# A nanobody against a DUF4258 domain-containing protein

The target is a DUF4258 domain-containing protein from the DPANN group.

Target sequence: MIELKIEFSKHAKQRMIEREIKFEYIQETIEFPGYTIKNNGKTEAHKNIGNKNLKVVYINEHNFINVVTVIWK

Starting nanobody, numbered sequentially along the chain: EVQLVESGGGLVQPGGSLTLSCAASGSDFDAYLMAWYRQAPGKKRELVAGINIGGRLFYADSVKGRFTISRDNAKNSVYLQMNSLRAEDTAVYYCAVWSLRELGDFHWGQGTLVTVSS

The predicted pose of the binder on its target:
Amino acid sequence: MIELKIEFSKHAKQRMIEREIKFEYIQETIEFPGYTIKNNGKTEAHKNIGNKNLKVVYINEHNFINVVTVIWK
Amino acid sequence: EVQLVESGGGLVQPGGSLTLSCAASGSDFDAYLMAWYRQAPGKKRELVAGINIGGRLFYADSVKGRFTISRDNAKNSVYLQMNSLRAEDTAVYYCAVWSLRELGDFHWGQGTLVTVSS
């Protein structure tokens, strides 16, 4: 089975804890975004989850996705 | 280059059903994610349903229980069964696919119009 491999930077892990952002929401936003924006080698994925909008900033690293930061908007 | 061929749109009465189909073709394309988006007049395009190659699903709240997405990996095709259609479902429906190598870079179909009207 082909699986999407997602890794988190130290800063992204801290933001997940501080902002109570579940892994499942991050994965859903990366795989099924509402829309995306490309900026300087990074991708911003945006998705409405419940009454909030999740922004996931990541870099596509050949063999895996590296999540740089996560923000409730 | 990937080509997407959509079909199944049309005019239907409220409460009716339609099945949308989309086949992806092209050399060396591996569709990790396949999805349906829709755009009603004057509104932004929105995600309706998605399915990854392993069968993990997403449905927008507005269509849960009424729409079913499925895929046939051998045919590189994705389907949207739409039941209990409502006027609010009127939109151009777009097939979208993307590969693991190009996350965030969807290949889009031309769109198929679904009109729900009495």
């Amino acid at each position: 089975m082909i699986e999407l491999k997602i890794e988190f930077s130290k800063h992204a892990k801290q933001r997940m804890i501080e902002r109570e952002i579940k892994f499942e929401y991050i994965q859903e936003t990366i795989e099924f975004p509402g829309y995306t924006i490309k900026n300087n080698g990074k991708t911003e994925a945006h998705k409405n989850i419940g009454n909030k909008n999740l922004k996931v900033v990541y870099i596509n690293e050949h063999n895996f996705i590296n999540v740089v930061t996560v923000i409730w908007k | 280059e990937v080509q997407l061929v959509e079909s199944g749109g049309g005019l239907v009465q409220p409460g009716g059903s339609l099945t949308l189909s989309c086949a992806a073709s092209g050399s060396d394309f591996d569709a990790y994610l396949m999805a349906w988006y829709r755009q009603a007049p004057g509104k932004k395009r929105e995600l309706v349903a998605g399915i990854n190659i392993g069968g993990r699903l997403f449905y927008a709240d507005s269509v849960k229980g009424r729409f079913t997405i499925s895929r046939d990996n051998a045919k590189n095709s994705v389907y949207l069964q739409m039941n209990s259609l409502r006027a609010e479902d009127t939109a151009v429906y777009y097939c979208a696919v993307w590969s693991l190598r190009e996350l965030g870079d969807f290949h889009w179909g031309q769109g198929t119009l679904v009109t729900v009207s009495s």

However plausible, the structures and binding effects described here are computed predictions, not measurements.

## Trial 1. L33→N

The binder replacement L33→N, in CDR1, is computed to be favorable and is carried forward. Leucine lies against target E31 and F32, whereas asparagine only grazes E31. The benefit may come from an accompanying shift in pose: binder Y32 leaves target E31, while binder N52 gains contacts with target E3 and F32.

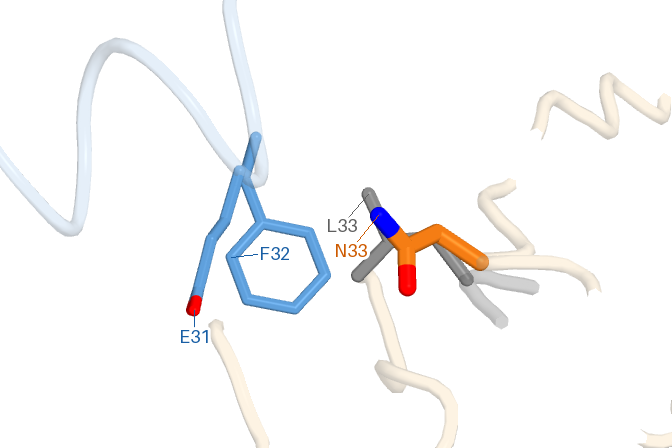
L33→N beside target E31 and F32, with the old side chain gray, the new one orange and target residues blue. Each close-up shows one of several predicted models, with close polar atoms joined by dashes; the discussion ignores those that don't recur across predictions.

## Trial 2. M34→A, G54→V, F58→Y, L103→I

Together, M34→A, G54→V, F58→Y and L103→I are computed to be favorable, and all enter the running best. In CDR2, valine gives position 54 a side chain to rest on target E3, and tyrosine preserves the ring's contacts with target E28, F32 and K47. Binder position 34 stays peripheral, while 103 loses a backbone hydrogen bond to target K38. No single replacement can be credited.

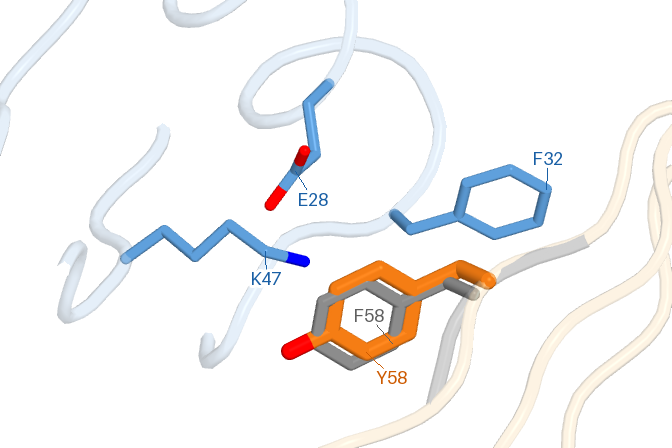
F58→Y with target E28, F32 and K47.

## Trial 3. N33→I

N33→I is computed to be favorable and is kept. Isoleucine restores the packing against target E31 and F32 that asparagine lacks, and binder W98 moves from target F32 to E31 and P33. Since leucine is also nonpolar, the advantage probably depends on shape or on the altered surroundings.

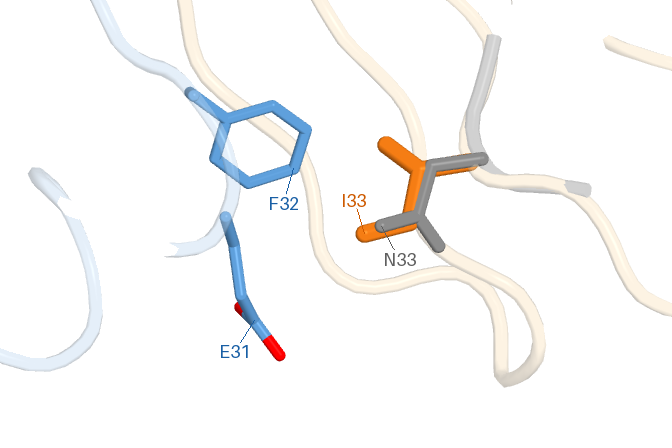
N33→I beside target E31 and F32.

## Trial 4. R56→N, Y58→L, L100→F

The combination of R56→N, Y58→L and L100→F is computed to be strongly unfavorable, so the running best stands. CDR2 loses arginine's salt bridges to target E3 and E31 and tyrosine's contact with target K47. In CDR3, phenylalanine adds contacts with target L4 and E31, which apparently cannot compensate.

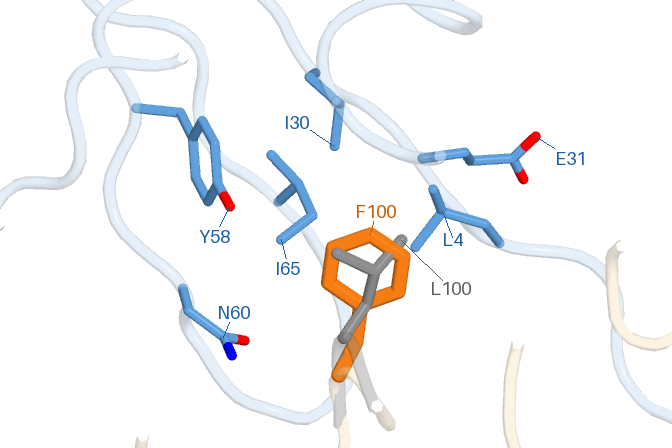
L100→F among target L4, I30, E31, Y58, N60 and I65.

## Trial 5. R101→S

On its own, R101→S in CDR3 is computed to be strongly unfavorable and is discarded. Arginine hydrogen-bonds to the backbone of target I2 and lies along target L4; serine offers only a backbone hydrogen bond to target N60. The short side chain probably cannot reach the target's N-terminal segment.

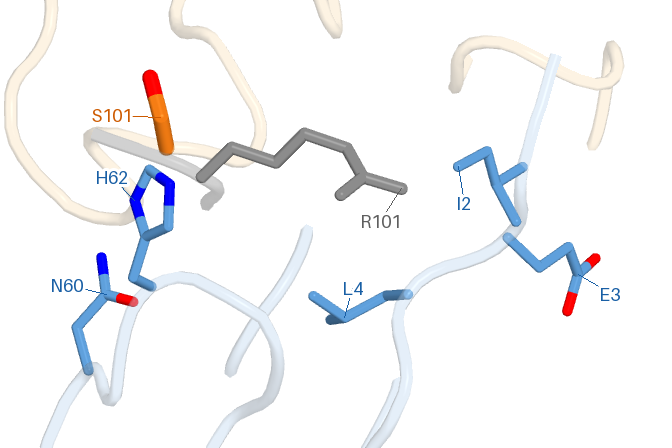
R101→S with target I2, E3, L4, N60 and H62.

## Trial 6. L100→V

L100→V is computed to be unfavorable and is not kept. Valine retains leucine's contacts with target I30, N60 and I65 and adds target L4 and Y58, so local packing does not explain the result. The cost may lie elsewhere, as binder N52, I53 and R101 each lose a contact with the target's N-terminal segment.

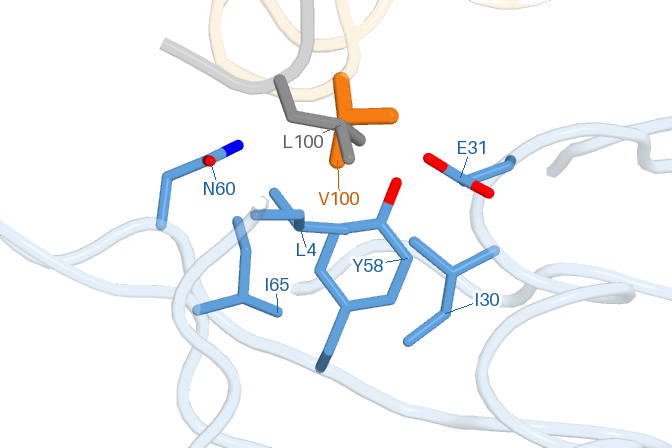
L100→V among target L4, I30, E31, Y58, N60 and I65.

## Trial 7. D30→G, Y58→A, I103→V, G104→T

The net effect of D30→G, Y58→A, I103→V and G104→T is computed to be roughly neutral, leaving the running best unchanged. Alanine gives up target E28 and K47 but keeps F32, and threonine loses glycine's backbone hydrogen bond to target K38. Valine's new contacts with target N60 and H62 may offset these losses.

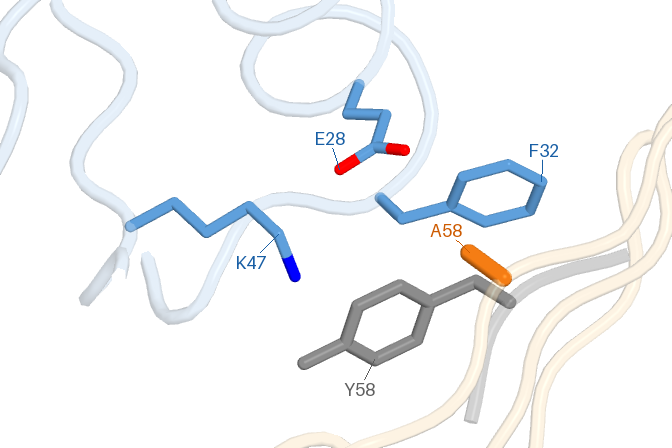
Y58→A with target E28, F32 and K47.

## Trial 8. I33→R

I33→R is computed to be strongly unfavorable and is dropped. Arginine forms a salt bridge with target E31 but surrenders isoleucine's packing against target F32, and several CDR3 contacts disappear. A long, charged side chain seems to suit this site poorly, even with an opposite charge nearby.

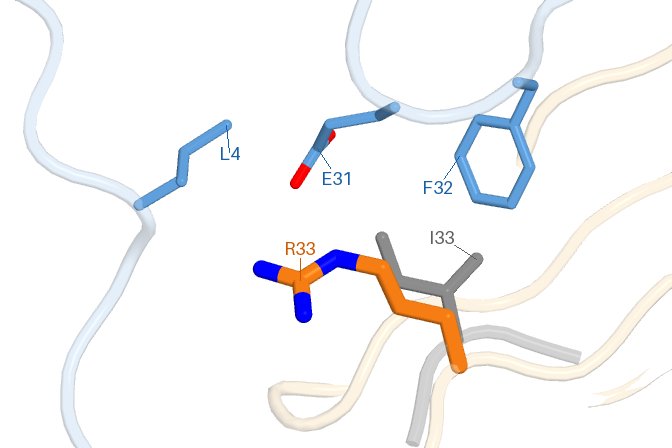
I33→R beside target L4, E31 and F32.

## Trial 9. D30→S, V54→L, R56→K, R101→F

As a group, D30→S, V54→L, R56→K and R101→F are computed to be strongly unfavorable, and none is retained. Lysine keeps the salt bridge to target E31 but not that to E3. Phenylalanine, whose side chain cannot donate a conventional hydrogen bond, loses arginine's hold on target I2 and L4. This echoes trial 5, though the other replacements may contribute.

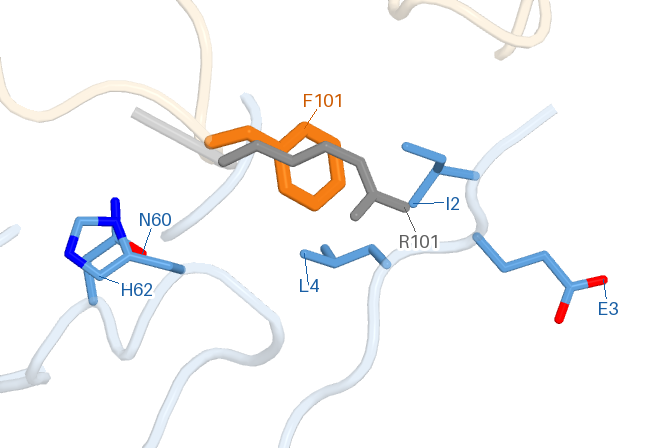
R101→F with target I2, E3, L4, N60 and H62.

## Trial 10. D30→V, N52→V, I53→M

Combining D30→V, N52→V and I53→M is computed to be strongly unfavorable; the running best stays. Binder position 52 trades hydrogen bonds to target E3 and E31 for packing against target F32. Binder positions 30 and 53 both release target M1, and 53 also leaves target E3. A looser grip on the target's N-terminal segment is a plausible cause.

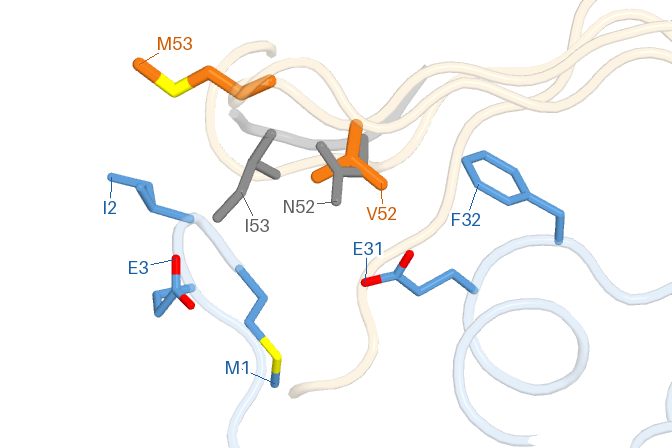
N52→V and I53→M with target M1, I2, E3, E31 and F32.

## Trial 11. D30→Y, R56→N, I103→V, G104→N

D30→Y, R56→N, I103→V and G104→N are together computed to be unfavorable and are set aside. Binder N104 leans on target K38 in place of glycine's backbone hydrogen bond, and binder Y30 loses target M1. Uncharged asparagine at binder position 56 cannot sustain the salt bridges to target E3 and E31, which may explain part of the penalty.

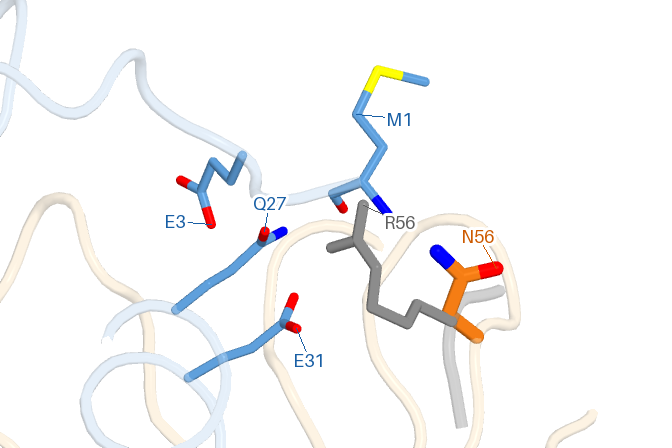
R56→N near target M1, E3, Q27 and E31.

## Trial 12. D30→L, R56→L, W98→Y, L100→I

The set D30→L, R56→L, W98→Y and L100→I is computed to be unfavorable and is not adopted. Tyrosine preserves tryptophan's hydrogen bond to the backbone of target E31 but loses target P33. Binder position 100 moves from target I30, N60 and I65 to I2, E3 and L4. The salt bridges of binder R56 vanish again, a likely contributor.

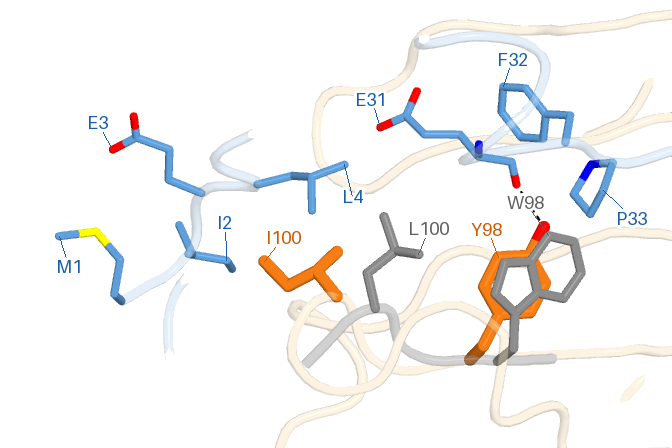
L100→I and W98→Y with target M1 to L4 and E31 to P33.

## Trial 13. I33→K, W98→N, R101→V

Jointly, I33→K, W98→N and R101→V are computed to be strongly unfavorable and are discarded. Lysine still meets target E31 and F32, but both shortened CDR3 side chains lose steady contact. The pose shifts, and binder R56 loses its salt bridge to target E31. The individual costs cannot be separated.

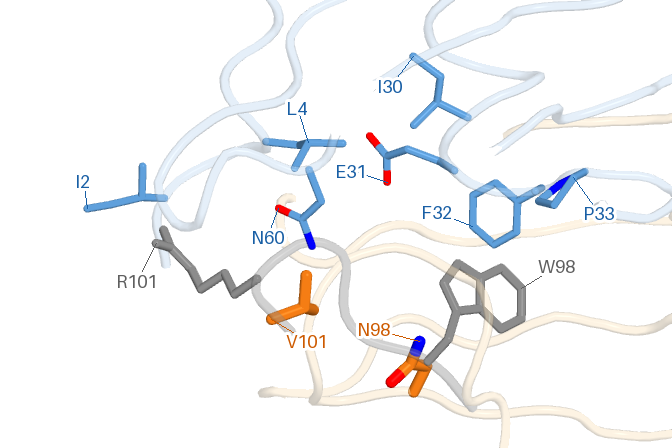
R101→V and W98→N with target I2, L4, I30 to P33 and N60.

## Trial 14. D30→G

Alone, D30→G in CDR1 is computed to be about neutral, and the running best keeps aspartate. Glycine loses the contact with target M1 while the other contacts hold, suggesting that this side chain contributes little.

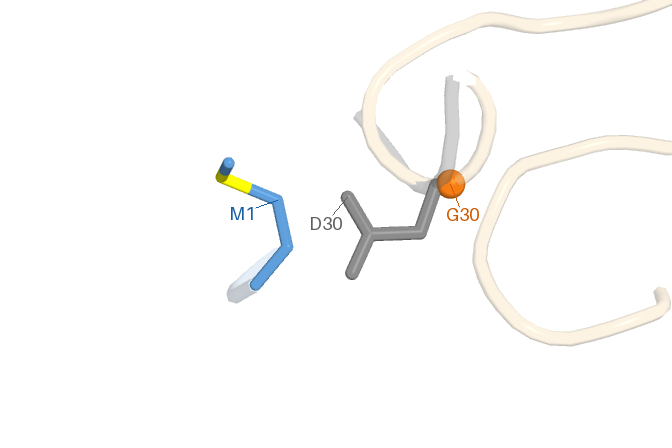
D30→G beside target M1.

## Trial 15. I51→L, R56→H, L100→I

The effect of I51→L, R56→H and L100→I is computed to be strongly unfavorable, so none is carried forward. Binder position 51 only brushes target F32 either way. Histidine, shorter than arginine and mostly uncharged, loses the salt bridges to target E3 and E31, while binder I100 exchanges target I30, N60 and I65 for I2. Either change could matter.

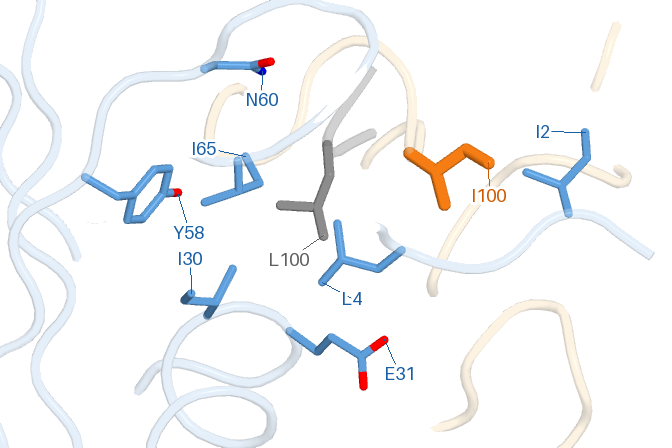
L100→I among target I2, L4, I30, E31, Y58, N60 and I65.

## Trial 16. N52→S, I53→T, W98→T

Together, N52→S, I53→T and W98→T are computed to be favorable and join the running best. Serine gives up hydrogen bonds to target E3 and E31, and binder T98 loses tryptophan's contacts with target E31 and P33. In return, binder T53 hydrogen-bonds to the backbone of target I2 as binder R101 releases it. Binder L100 settles against target I2 and L4, and binder E102 forms a salt bridge with target K38. The smaller side chains may let CDR3 seat differently, but none is tested alone.

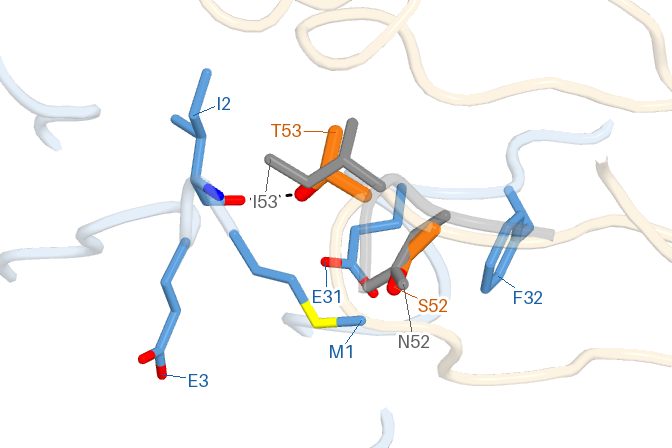
I53→T and N52→S with target M1, I2, E3, E31 and F32.

## What this target wants from a binder

The overall best design is that of trial 16, computed to be far more favorable than the start. It carries L33→I, M34→A, N52→S, I53→T, G54→V, F58→Y, W98→T and L103→I.

Final sequence: EVQLVESGGGLVQPGGSLTLSCAASGSDFDAYIAAWYRQAPGKKRELVAGISTVGRLYYADSVKGRFTISRDNAKNSVYLQMNSLRAEDTAVYYCAVTSLREIGDFHWGQGTLVTVSS

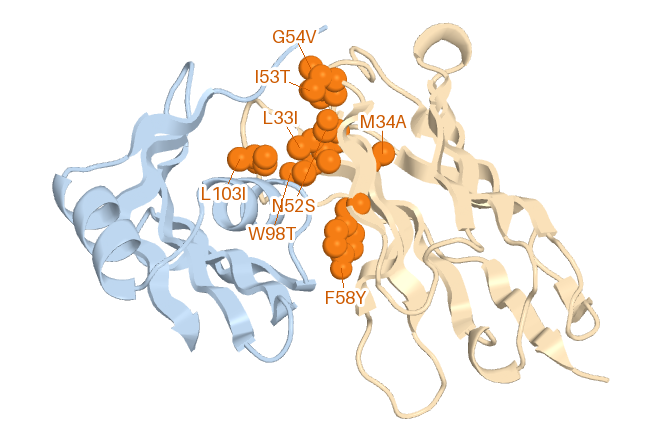
The final complex, with the target pale blue, the binder pale orange and side chains that differ from the start as orange spheres.

The predictions favor nonpolar and aromatic cover around target F32 and P33. Binder I33, L47 and Y58 surround the first, while binder F106 rests on the second and binder Y37 hydrogen-bonds to its backbone. Isoleucine is the best-supported choice at binder position 33; the ring at 58 may be less essential.

In CDR3, the favored design uses aliphatic side chains against a nonpolar patch: binder L100 meets target I2 and L4, and binder I103 meets target L4, I30, Y58 and I65. Backbone hydrogen bonds from binder I103 and G104, and the pairing of acidic binder E102 with target K38, complete this region. In CDR2, small, polar T53 and compact V54 hold the target's N-terminal segment, while binder R56 pairs with target E31.

The predictions disfavor arginine at binder position 33, valine at 100 and serine at 101, each tested alone. Every trial replacing binder R101 is computed to be strongly unfavorable, although it is not among the final design's main contacts. They also favor keeping binder R56, though it is only ever replaced alongside other residues. Binder D30 appears dispensable, and smaller polar residues at 52, 53 and 98 are favored as a set.